The target is a J domain-containing protein from Desulfuromonadia: MTWNELEKALAIFSLSGPITLGEIKVRHRALIKKYHPDAAAGGENDRIREVNAAFRVLVDYCREFRFSLTREEFLNQHPEERLRQQFADNVVWGKASE

The starting design is a 66-residue minibinder: SLSKKERIRIKNRELIEEYEEFINDDEDLSEEEKKMFIDNFHRDLGSMMEEELEEAEEEEEEEEEQ

Co-folded model of the target and the binder:
Amino acid sequence: MTWNELEKALAIFSLSGPITLGEIKVRHRALIKKYHPDAAAGGENDRIREVNAAFRVLVDYCREFRFSLTREEFLNQHPEERLRQQFADNVVWGKASE
Amino acid sequence: SLSKKERIRIKNRELIEEYEEFINDDEDLSEEEKKMFIDNFHRDLGSMMEEELEEAEEEEEEEEEQ
């Protein structure tokens, strides 16, 4: 897989931020519904194929993604726990600042 | 360890199976729409897999000649 392939797939899906695989699947459904044959030209099959090719690229990327299993990555995705640990850290070093 | 061709077939099958589950569980799609989404996905991924298998077969033939 190359960056150019992934970049094209992201553009087809209009994706730019952190997302889950479930969100990619929902977006795929929305795109296919948009190009559904009730719009009824042979060009819609070419568009559907393009969306399906992009979907395969995105799913392949996600399935082979190497997760960073560190405390920092966990806290980045769990802001409530990050706040709880920031409070605990402040208590350990904590002096009331005036 | 799996051959390159076997990895291609497994990846394609797993993606199709997962897609079928996702589409069949969709509450907003009619049964006709579900069938059509799944048929289109099978067609498109099937053709992509055939291209990949042809490339992998050519690579094996070249290795056997060496």
């Amino acid at each position: 897989m190359t960056w150019n392939e992934l970049e094209k797939a992201l553009a087809i899906f209009s994706l730019s931020g952190p997302i889950t695989l479930g969100e990619i699947k929902v977006r795929h459904r929305a795109l296919i519904k948009k190009y559904h044959p009730d719009a009824a030209a042979g060009g819609e099959n070419d568009r559907i194929r393009e969306v399906n090719a992009a979907f395969r690229v995105l799913v392949d990327y996600c399935r082979e993604f190497r997760f960073s299993l560190t405390r920092e990555e966990f806290l980045n995705q769990h802001p409530e726990e990050r706040l709880r640990q920031q409070f605990a850290d402040n208590v350990v070093w904590g002096k009331a600042s005036e | 360890s799996l051959s390159k061709k076997e990895r291609i077939r497994i990846k394609n099958r797993e993606l199709i199976e997962e897609y079928e589950e996702f589409i069949n569980d969709d509450e907003d799609l009619s049964e006709e729409e579900k069938k059509m989404f799944i048929d289109n996905f099978h067609r498109d991924l099937g053709s992509m897999m055939e291209e990949e298998l042809e490339e992998a077969e050519e690579e094996e033939e070249e290795e056997e000649e060496q």

The target's site is helical and rich in positive charge, from Lys25, Arg29, Lys33, Arg49, Arg56 and Arg63. Among these lie nonpolar Ile32, Ile48, Ala53, Phe55 and Val59, polar His28, His36, Asn45 and Asn52, and acidic Asp60. The binder faces it with two helices and their connecting loop.

All structures and outcomes here are computed rather than measured, and real binding may differ. Each variant is compared with the baseline, the best design so far.

## Variant 1

What impact does Y19T+M36A have on binding strength?

Result: Predicted binding strength falls sharply. In the starting design, binder Tyr19 on helix 1 rests against target His28 and Phe55, and binder Met36 on helix 2 meets target His36. With both shortened, no reliable bound arrangement emerges. Lost packing is a plausible cause, though neither mutation can be singled out. The starting design remains the baseline.

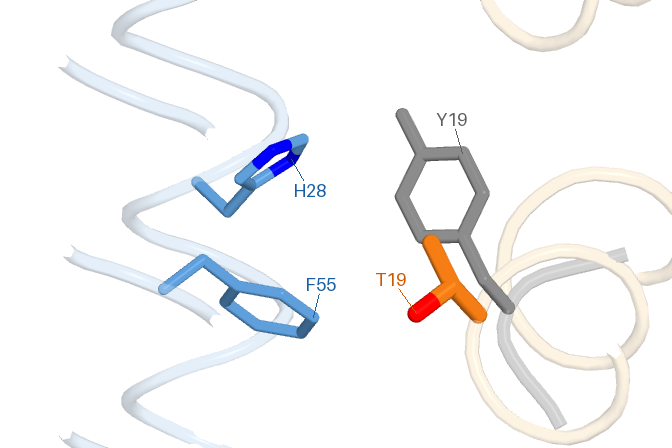
Y19T overlaid on the baseline's pose, with the old side chain gray, the new one orange, and target His28 and Phe55 blue. Dashes in these pictures mark polar contacts in a single prediction; some don't hold up in repeat predictions, and the text doesn't count them.

## Variant 2

What affinity change is expected for F22D+E32G?

Result: A predicted increase. Binder Phe22 on helix 1 lies against target Lys25, and aspartate keeps that contact while adding a salt bridge, a pairing of opposite charges. Binder position 32 has no lasting target contact before or after, so the salt bridge is the likelier explanation, though it is not tested alone. Both mutations enter the baseline.

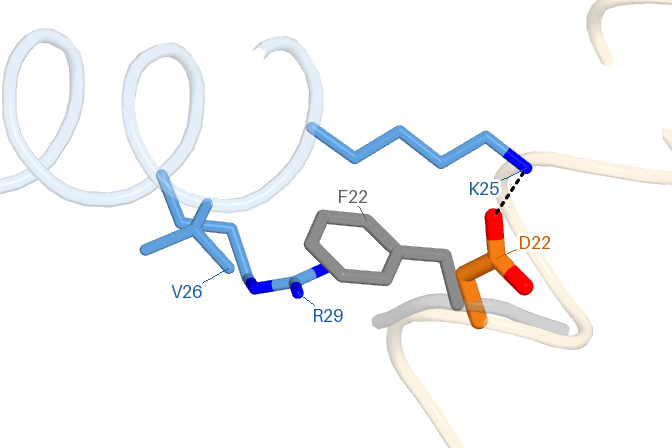
F22D with target Lys25, Val26 and Arg29.

## Variant 3

Does M48H+E52D make the binder more or less sticky toward the target?

Result: Much less sticky, by prediction. Binder Met48 on helix 2 covers target Asn52, Ala53 and Arg56, whereas histidine reaches only Arg56. Binder Asp52 preserves the glutamate's salt bridge to that arginine. Elsewhere, binder Ser47 and Glu51 lose their polar links to target Arg49. These losses seem to outweigh a new bridge from binder Asp26 to target Lys33, and the baseline stands.

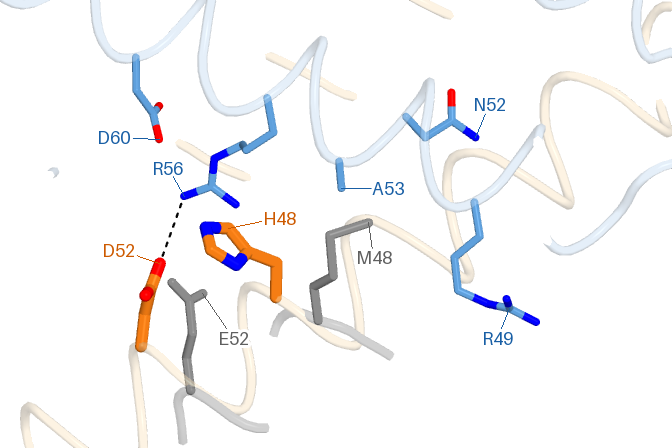
M48H+E52D with target Arg49, Asn52, Ala53, Arg56 and Asp60.

## Variant 4

What does D28E+M36S+F37K do to affinity?

Result: It greatly lowers predicted affinity. In the baseline, binder Phe37 lies across target Arg29, Ile32 and Lys33, binder Met36 meets target His36, and the loop's Asp28 grazes target Lys33. The variant has no dependable placement and is dropped. It probably suffers from losing nonpolar surface and bringing a lysine near positive target residues.

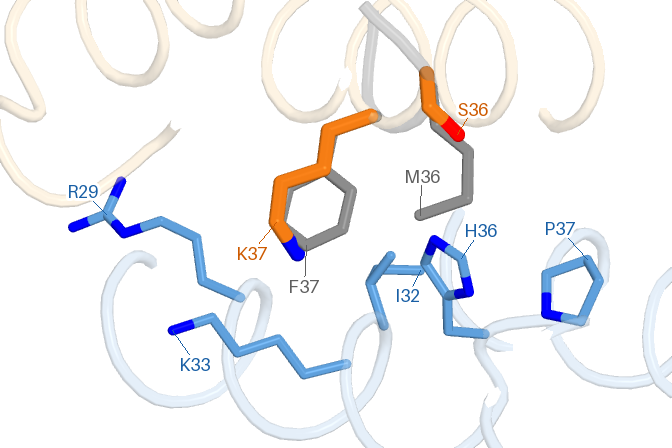
M36S+F37K overlaid on the baseline's pose, with target Arg29, Ile32, Lys33 and His36.

## Variant 5

How does Y19N+I23D+M48D affect binding?

Result: It severely impairs modelled binding. Binder Tyr19 and Ile23 contact target His28 and Arg29 respectively, and binder Met48 covers the patch around target Ala53. With small polar replacements, the binder finds no convincing fit. Even beside arginines, added negative charge apparently cannot replace this packing. The baseline is unchanged.

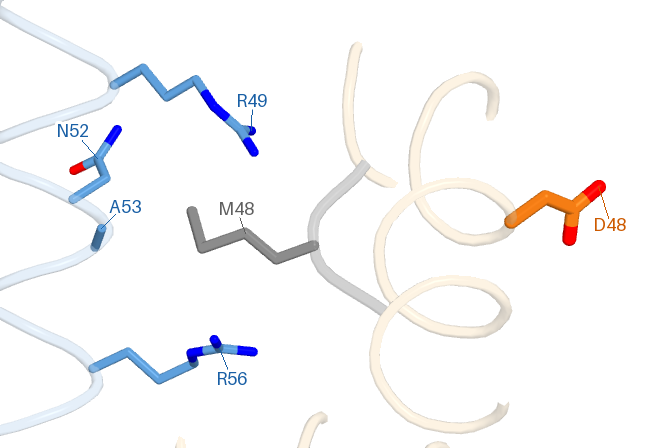
M48D overlaid on the baseline's pose, with target Arg49, Asn52, Ala53 and Arg56.

## Variant 6

What is the impact of F37L+D44E+E52F on binding strength?

Result: Computed binding strength drops steeply. In the baseline, binder Phe37 sits over target Ile32, binder Asp44 hydrogen-bonds to target Asn52, and binder Glu52 pairs with target Arg56. Phenylalanine cannot form that salt bridge, and the longer Glu44 may misplace its acid group. The variant's position is too uncertain to confirm either idea, and it is set aside.

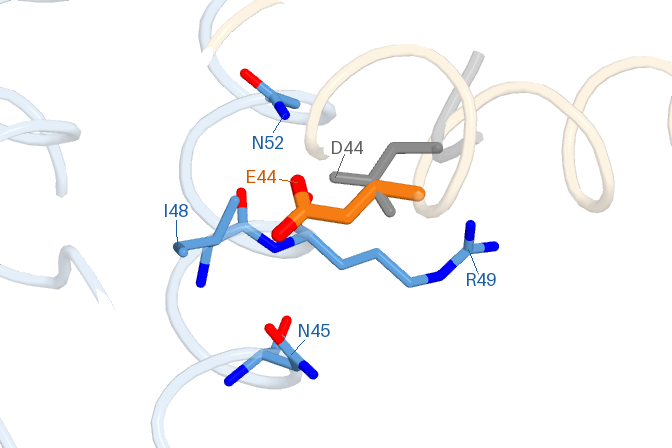
D44E overlaid on the baseline's pose, with target Asn45, Ile48, Arg49 and Asn52.

## Variant 7

How is affinity expected to change with Y19T+D39A+M48F?

Result: It is expected to rise. Binder Phe48 keeps methionine's contacts with target Asn52, Ala53 and Arg56 and adds Arg49, while binder Leu45 settles against target Arg56. A broad ring plausibly suits the long arginine side chains. Binder Thr19 only brushes target His28 and Phe55, and binder position 39 stays out of steady contact.

All three mutations join the baseline. Tolerance of Y19T here points toward M36A as the trouble in variant 1, although the surrounding sequence differs.

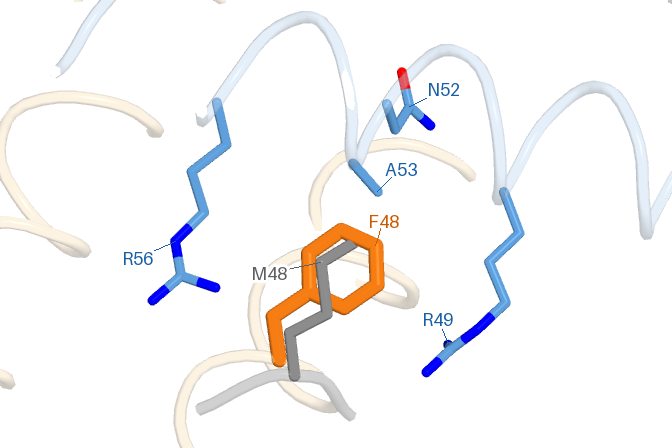
M48F with target Arg49, Asn52, Ala53 and Arg56.

## Variant 8

With L15Y+D22W+F48R, does the binder gain or lose stickiness?

Result: It is predicted to lose a great deal. In the baseline, binder Leu15 nestles against target Arg56 and Val59, binder Asp22 pairs with target Lys25, and binder Phe48 spans target Arg49 and Arg56. The variant cannot be placed reliably, perhaps because it removes an acid and puts positive charge between two arginines. None of its mutations is kept.

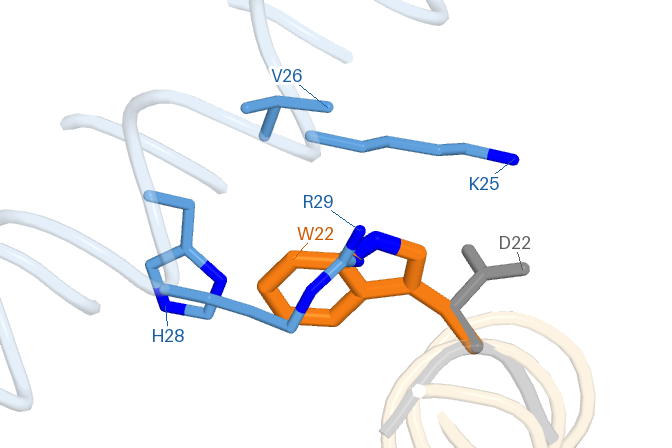
D22W overlaid on the baseline's pose, with target Lys25, Val26, His28 and Arg29.

## Variant 9

What happens to affinity with L29K+E33Q+M36Q?

Result: Predicted affinity is far lower. Binder Leu29 and Glu33 lightly touch target Lys33 in the baseline, so the mutations there shift charge in the positive direction beside a lysine. Glutamine also replaces the binder methionine that rests on target His36. Either effect could explain why no clear complex emerges, and the baseline holds.

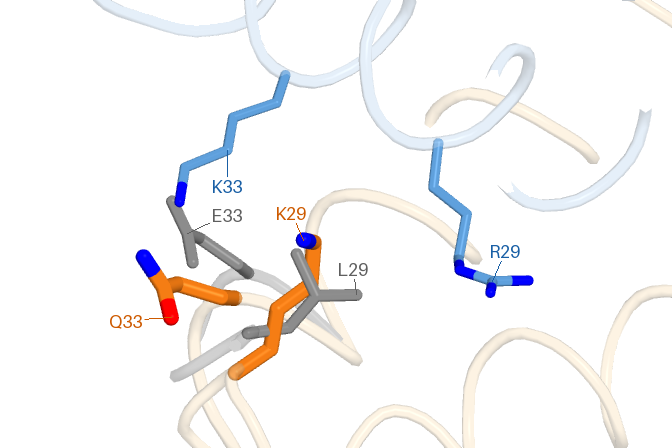
L29K+E33Q overlaid on the baseline's pose, with target Arg29 and Lys33.

## Variant 10

What does E18W+L45Y do to binding?

Result: It strongly impairs predicted binding. Binder Glu18 on helix 1 bridges target Lys25 and Arg63, which uncharged tryptophan cannot do. Binder Leu45 leans on target Arg56, where tyrosine may be too bulky. With no trustworthy bound structure, these causes remain conjecture, and the variant is discarded.

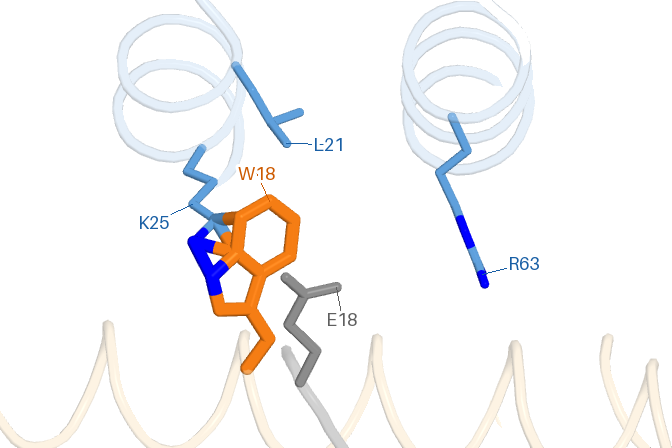
E18W with target Leu21, Lys25 and Arg63.

## Variant 11

How does binding strength respond to L15S+E51K?

Result: Modelled binding strength decreases. Binder Leu15 fits against target Arg56 and Val59, and binder Glu51 forms a salt bridge with target Arg49. Neither replacement keeps a stable contact, presumably because serine is too short and lysine carries the same charge as arginine. The baseline stays.

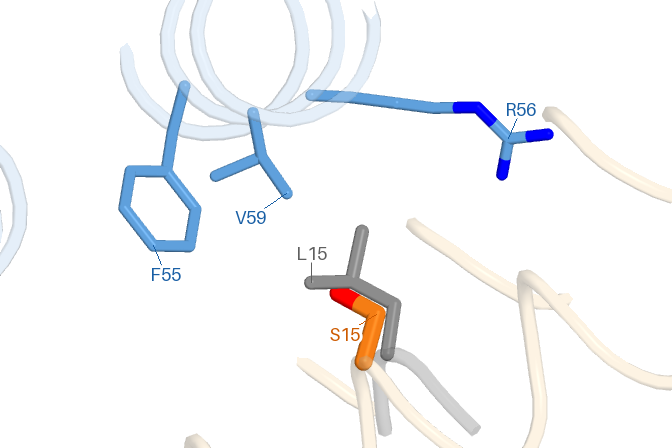
L15S with target Phe55, Arg56 and Val59.

## Variant 12

What is the expected affinity change for L29V+F41M+E52Q?

Result: A large predicted decrease. Binder Phe41 on helix 2 contacts target His28, Asn52 and Phe55, but methionine retains only Asn52, suggesting that contact between rings matters. Binder Gln52 gives up the salt bridge to target Arg56, and binder Lys11 loses its bridge to target Asp60. Closer contact between binder Val29 and target Lys33 apparently does not compensate, and the variant is dropped.

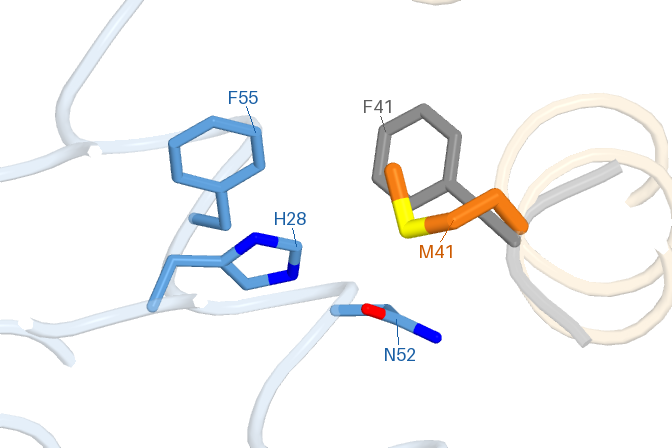
F41M with target His28, Asn52 and Phe55.

## Variant 13

Is the binder more or less sticky with D22N+E52Q?

Result: Far less sticky, as computed. Binder Asp22 and Glu52 form salt bridges with target Lys25 and Arg56 respectively. Their amide counterparts have nearly the same shapes but no charge, and the variant lacks a well-defined placement. This suggests that charge itself matters at one or both positions. The baseline keeps both acids.

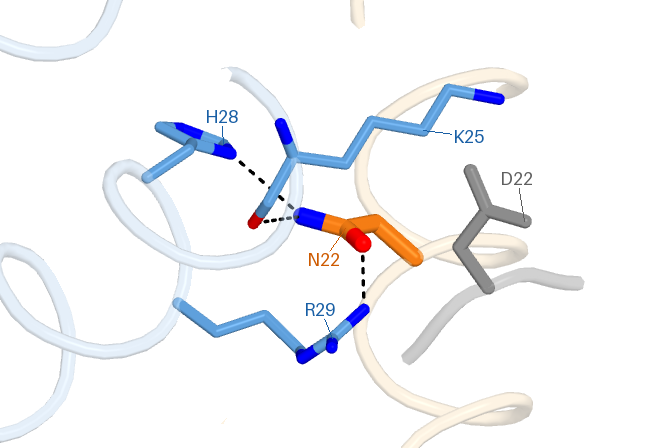
D22N with target Lys25, His28 and Arg29.

## Variant 14

What does T19Q+F37N+D44Y do to affinity for the target?

Result: It lowers predicted affinity drastically. Binder Thr19 makes only glancing contact, but binder Phe37 covers target Ile32, Lys33 and His36. Binder Asp44 forms a salt bridge with target Arg49 and a hydrogen bond with target Asn52. Removing both a nonpolar anchor and an acid probably explains the lack of a credible fit. Nothing is carried forward.

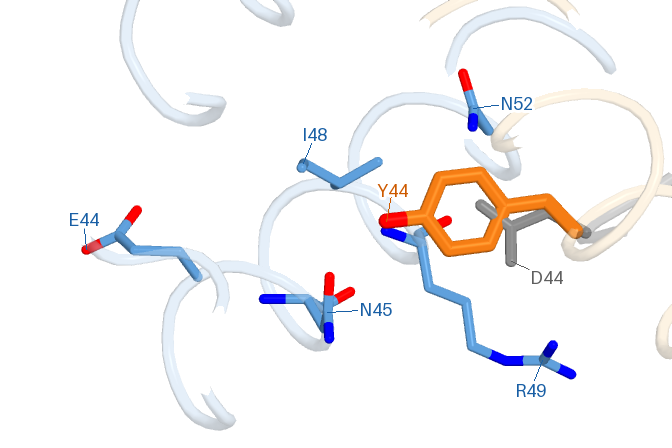
D44Y overlaid on the baseline's pose, with target Asn45, Ile48, Arg49 and Asn52.

## Variant 15

What effect does F37I+N40S+F48M have on binding?

Result: It leaves predicted binding about the same. Binder Ile37 keeps only target Ile32, binder Met48 keeps only target Ala53 and Arg56, and binder Leu45 leaves that arginine. However, binder Ser40 makes a backbone hydrogen bond with target Asn52, which asparagine merely grazes, and binder Glu33 settles against target Lys33. Gains and losses may cancel, and the baseline is retained.

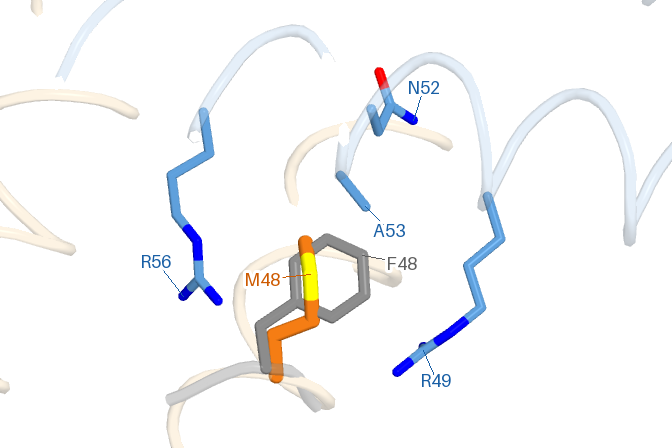
F48M with target Arg49, Asn52, Ala53 and Arg56.

## Variant 16

What impact does L29F+F37I+N40Q have on binding strength?

Result: Predicted binding strength increases. In the binder's loop, Leu29 only skims the target, whereas Phe29 lies against target Arg29, Ile32 and Lys33. Binder Asp28 gains a salt bridge to that lysine, while binder Ile37 releases it but holds target Ile32 and His36. Binder Gln40, longer than asparagine, hydrogen-bonds to the backbone of target Asn45 and rests on target Ile48.

F37I also appears in the neutral variant 15, so the added reach at binder positions 29 and 40 may be what helps, though no mutation is isolated. All three enter the baseline.

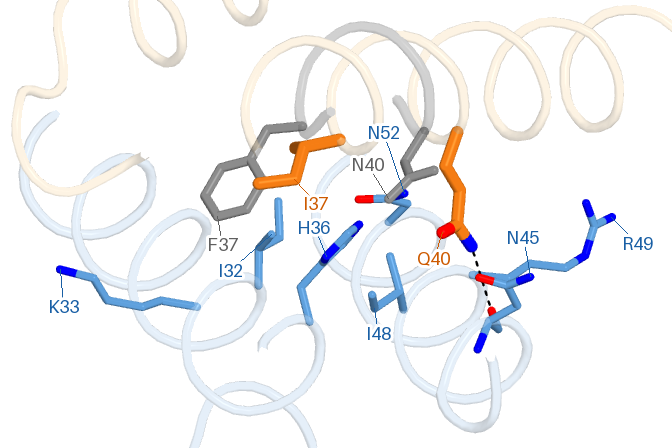
F37I+N40Q with target Ile32, Lys33, His36, Asn45 and Ile48.

## Variant 17

What change in affinity is expected from D44K+L45V?

Result: A steep predicted decrease. Binder Asp44 pairs with target Arg49 and hydrogen-bonds to target Asn52, while binder Leu45 touches target Arg56. Lysine likely turns attraction into repulsion, and the shorter valine may not reach its partner. No reliable complex is found, and the baseline stands.

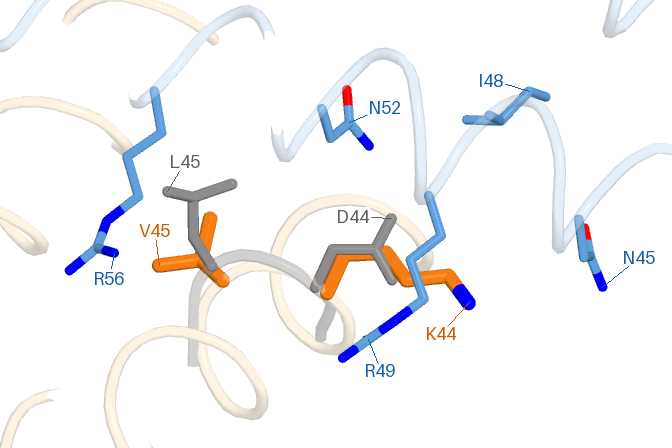
D44K+L45V overlaid on the baseline's pose, with target Arg49, Asn52 and Arg56.

## Which design comes out best?

Variant 16 is the best overall and is predicted to bind far better than the start. It carries Y19T+F22D+L29F+E32G+F37I+D39A+N40Q+M48F.

Its sequence is: SLSKKERIRIKNRELIEETEEDINDDEDFSEGEKKMIIAQFHRDLGSFMEEELEEAEEEEEEEEEQ

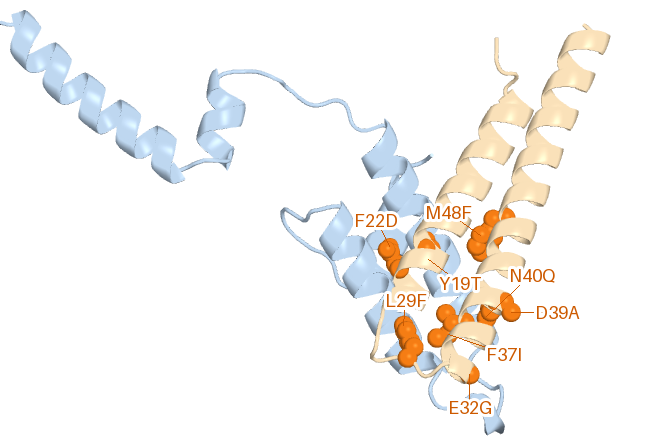
The final complex, with the target pale blue, the binder pale orange, and side chains that differ from the start as orange spheres.

## What does this target want from a binder?

The predictions favor acids facing the target's positive charges. In the final design, binder Glu18 pairs with target Lys25 and Arg63, and binder Asp22 and Asp26 with target Arg29. Binder Asp28, Asp44 and Glu52 pair with target Lys33, Arg49 and Arg56 respectively. The charges are reversed where binder Lys11 meets target Asp60.

They also favor substantial nonpolar side chains. Binder Phe29, Phe41 and Phe48 place rings near target Ile32, Phe55 and Ala53 respectively, supported by binder Leu15, Met36, Ile37 and Leu45. Binder Gln40, Asp44 and Ser47 supply hydrogen bonds.

The changes to avoid appear to be neutralizing or reversing the binder's paired acids, adding positive charge beside target lysines and arginines, and making binder positions 15, 36, 37 or 48 polar. Every variant combines mutations, so these preferences for individual positions remain inferences.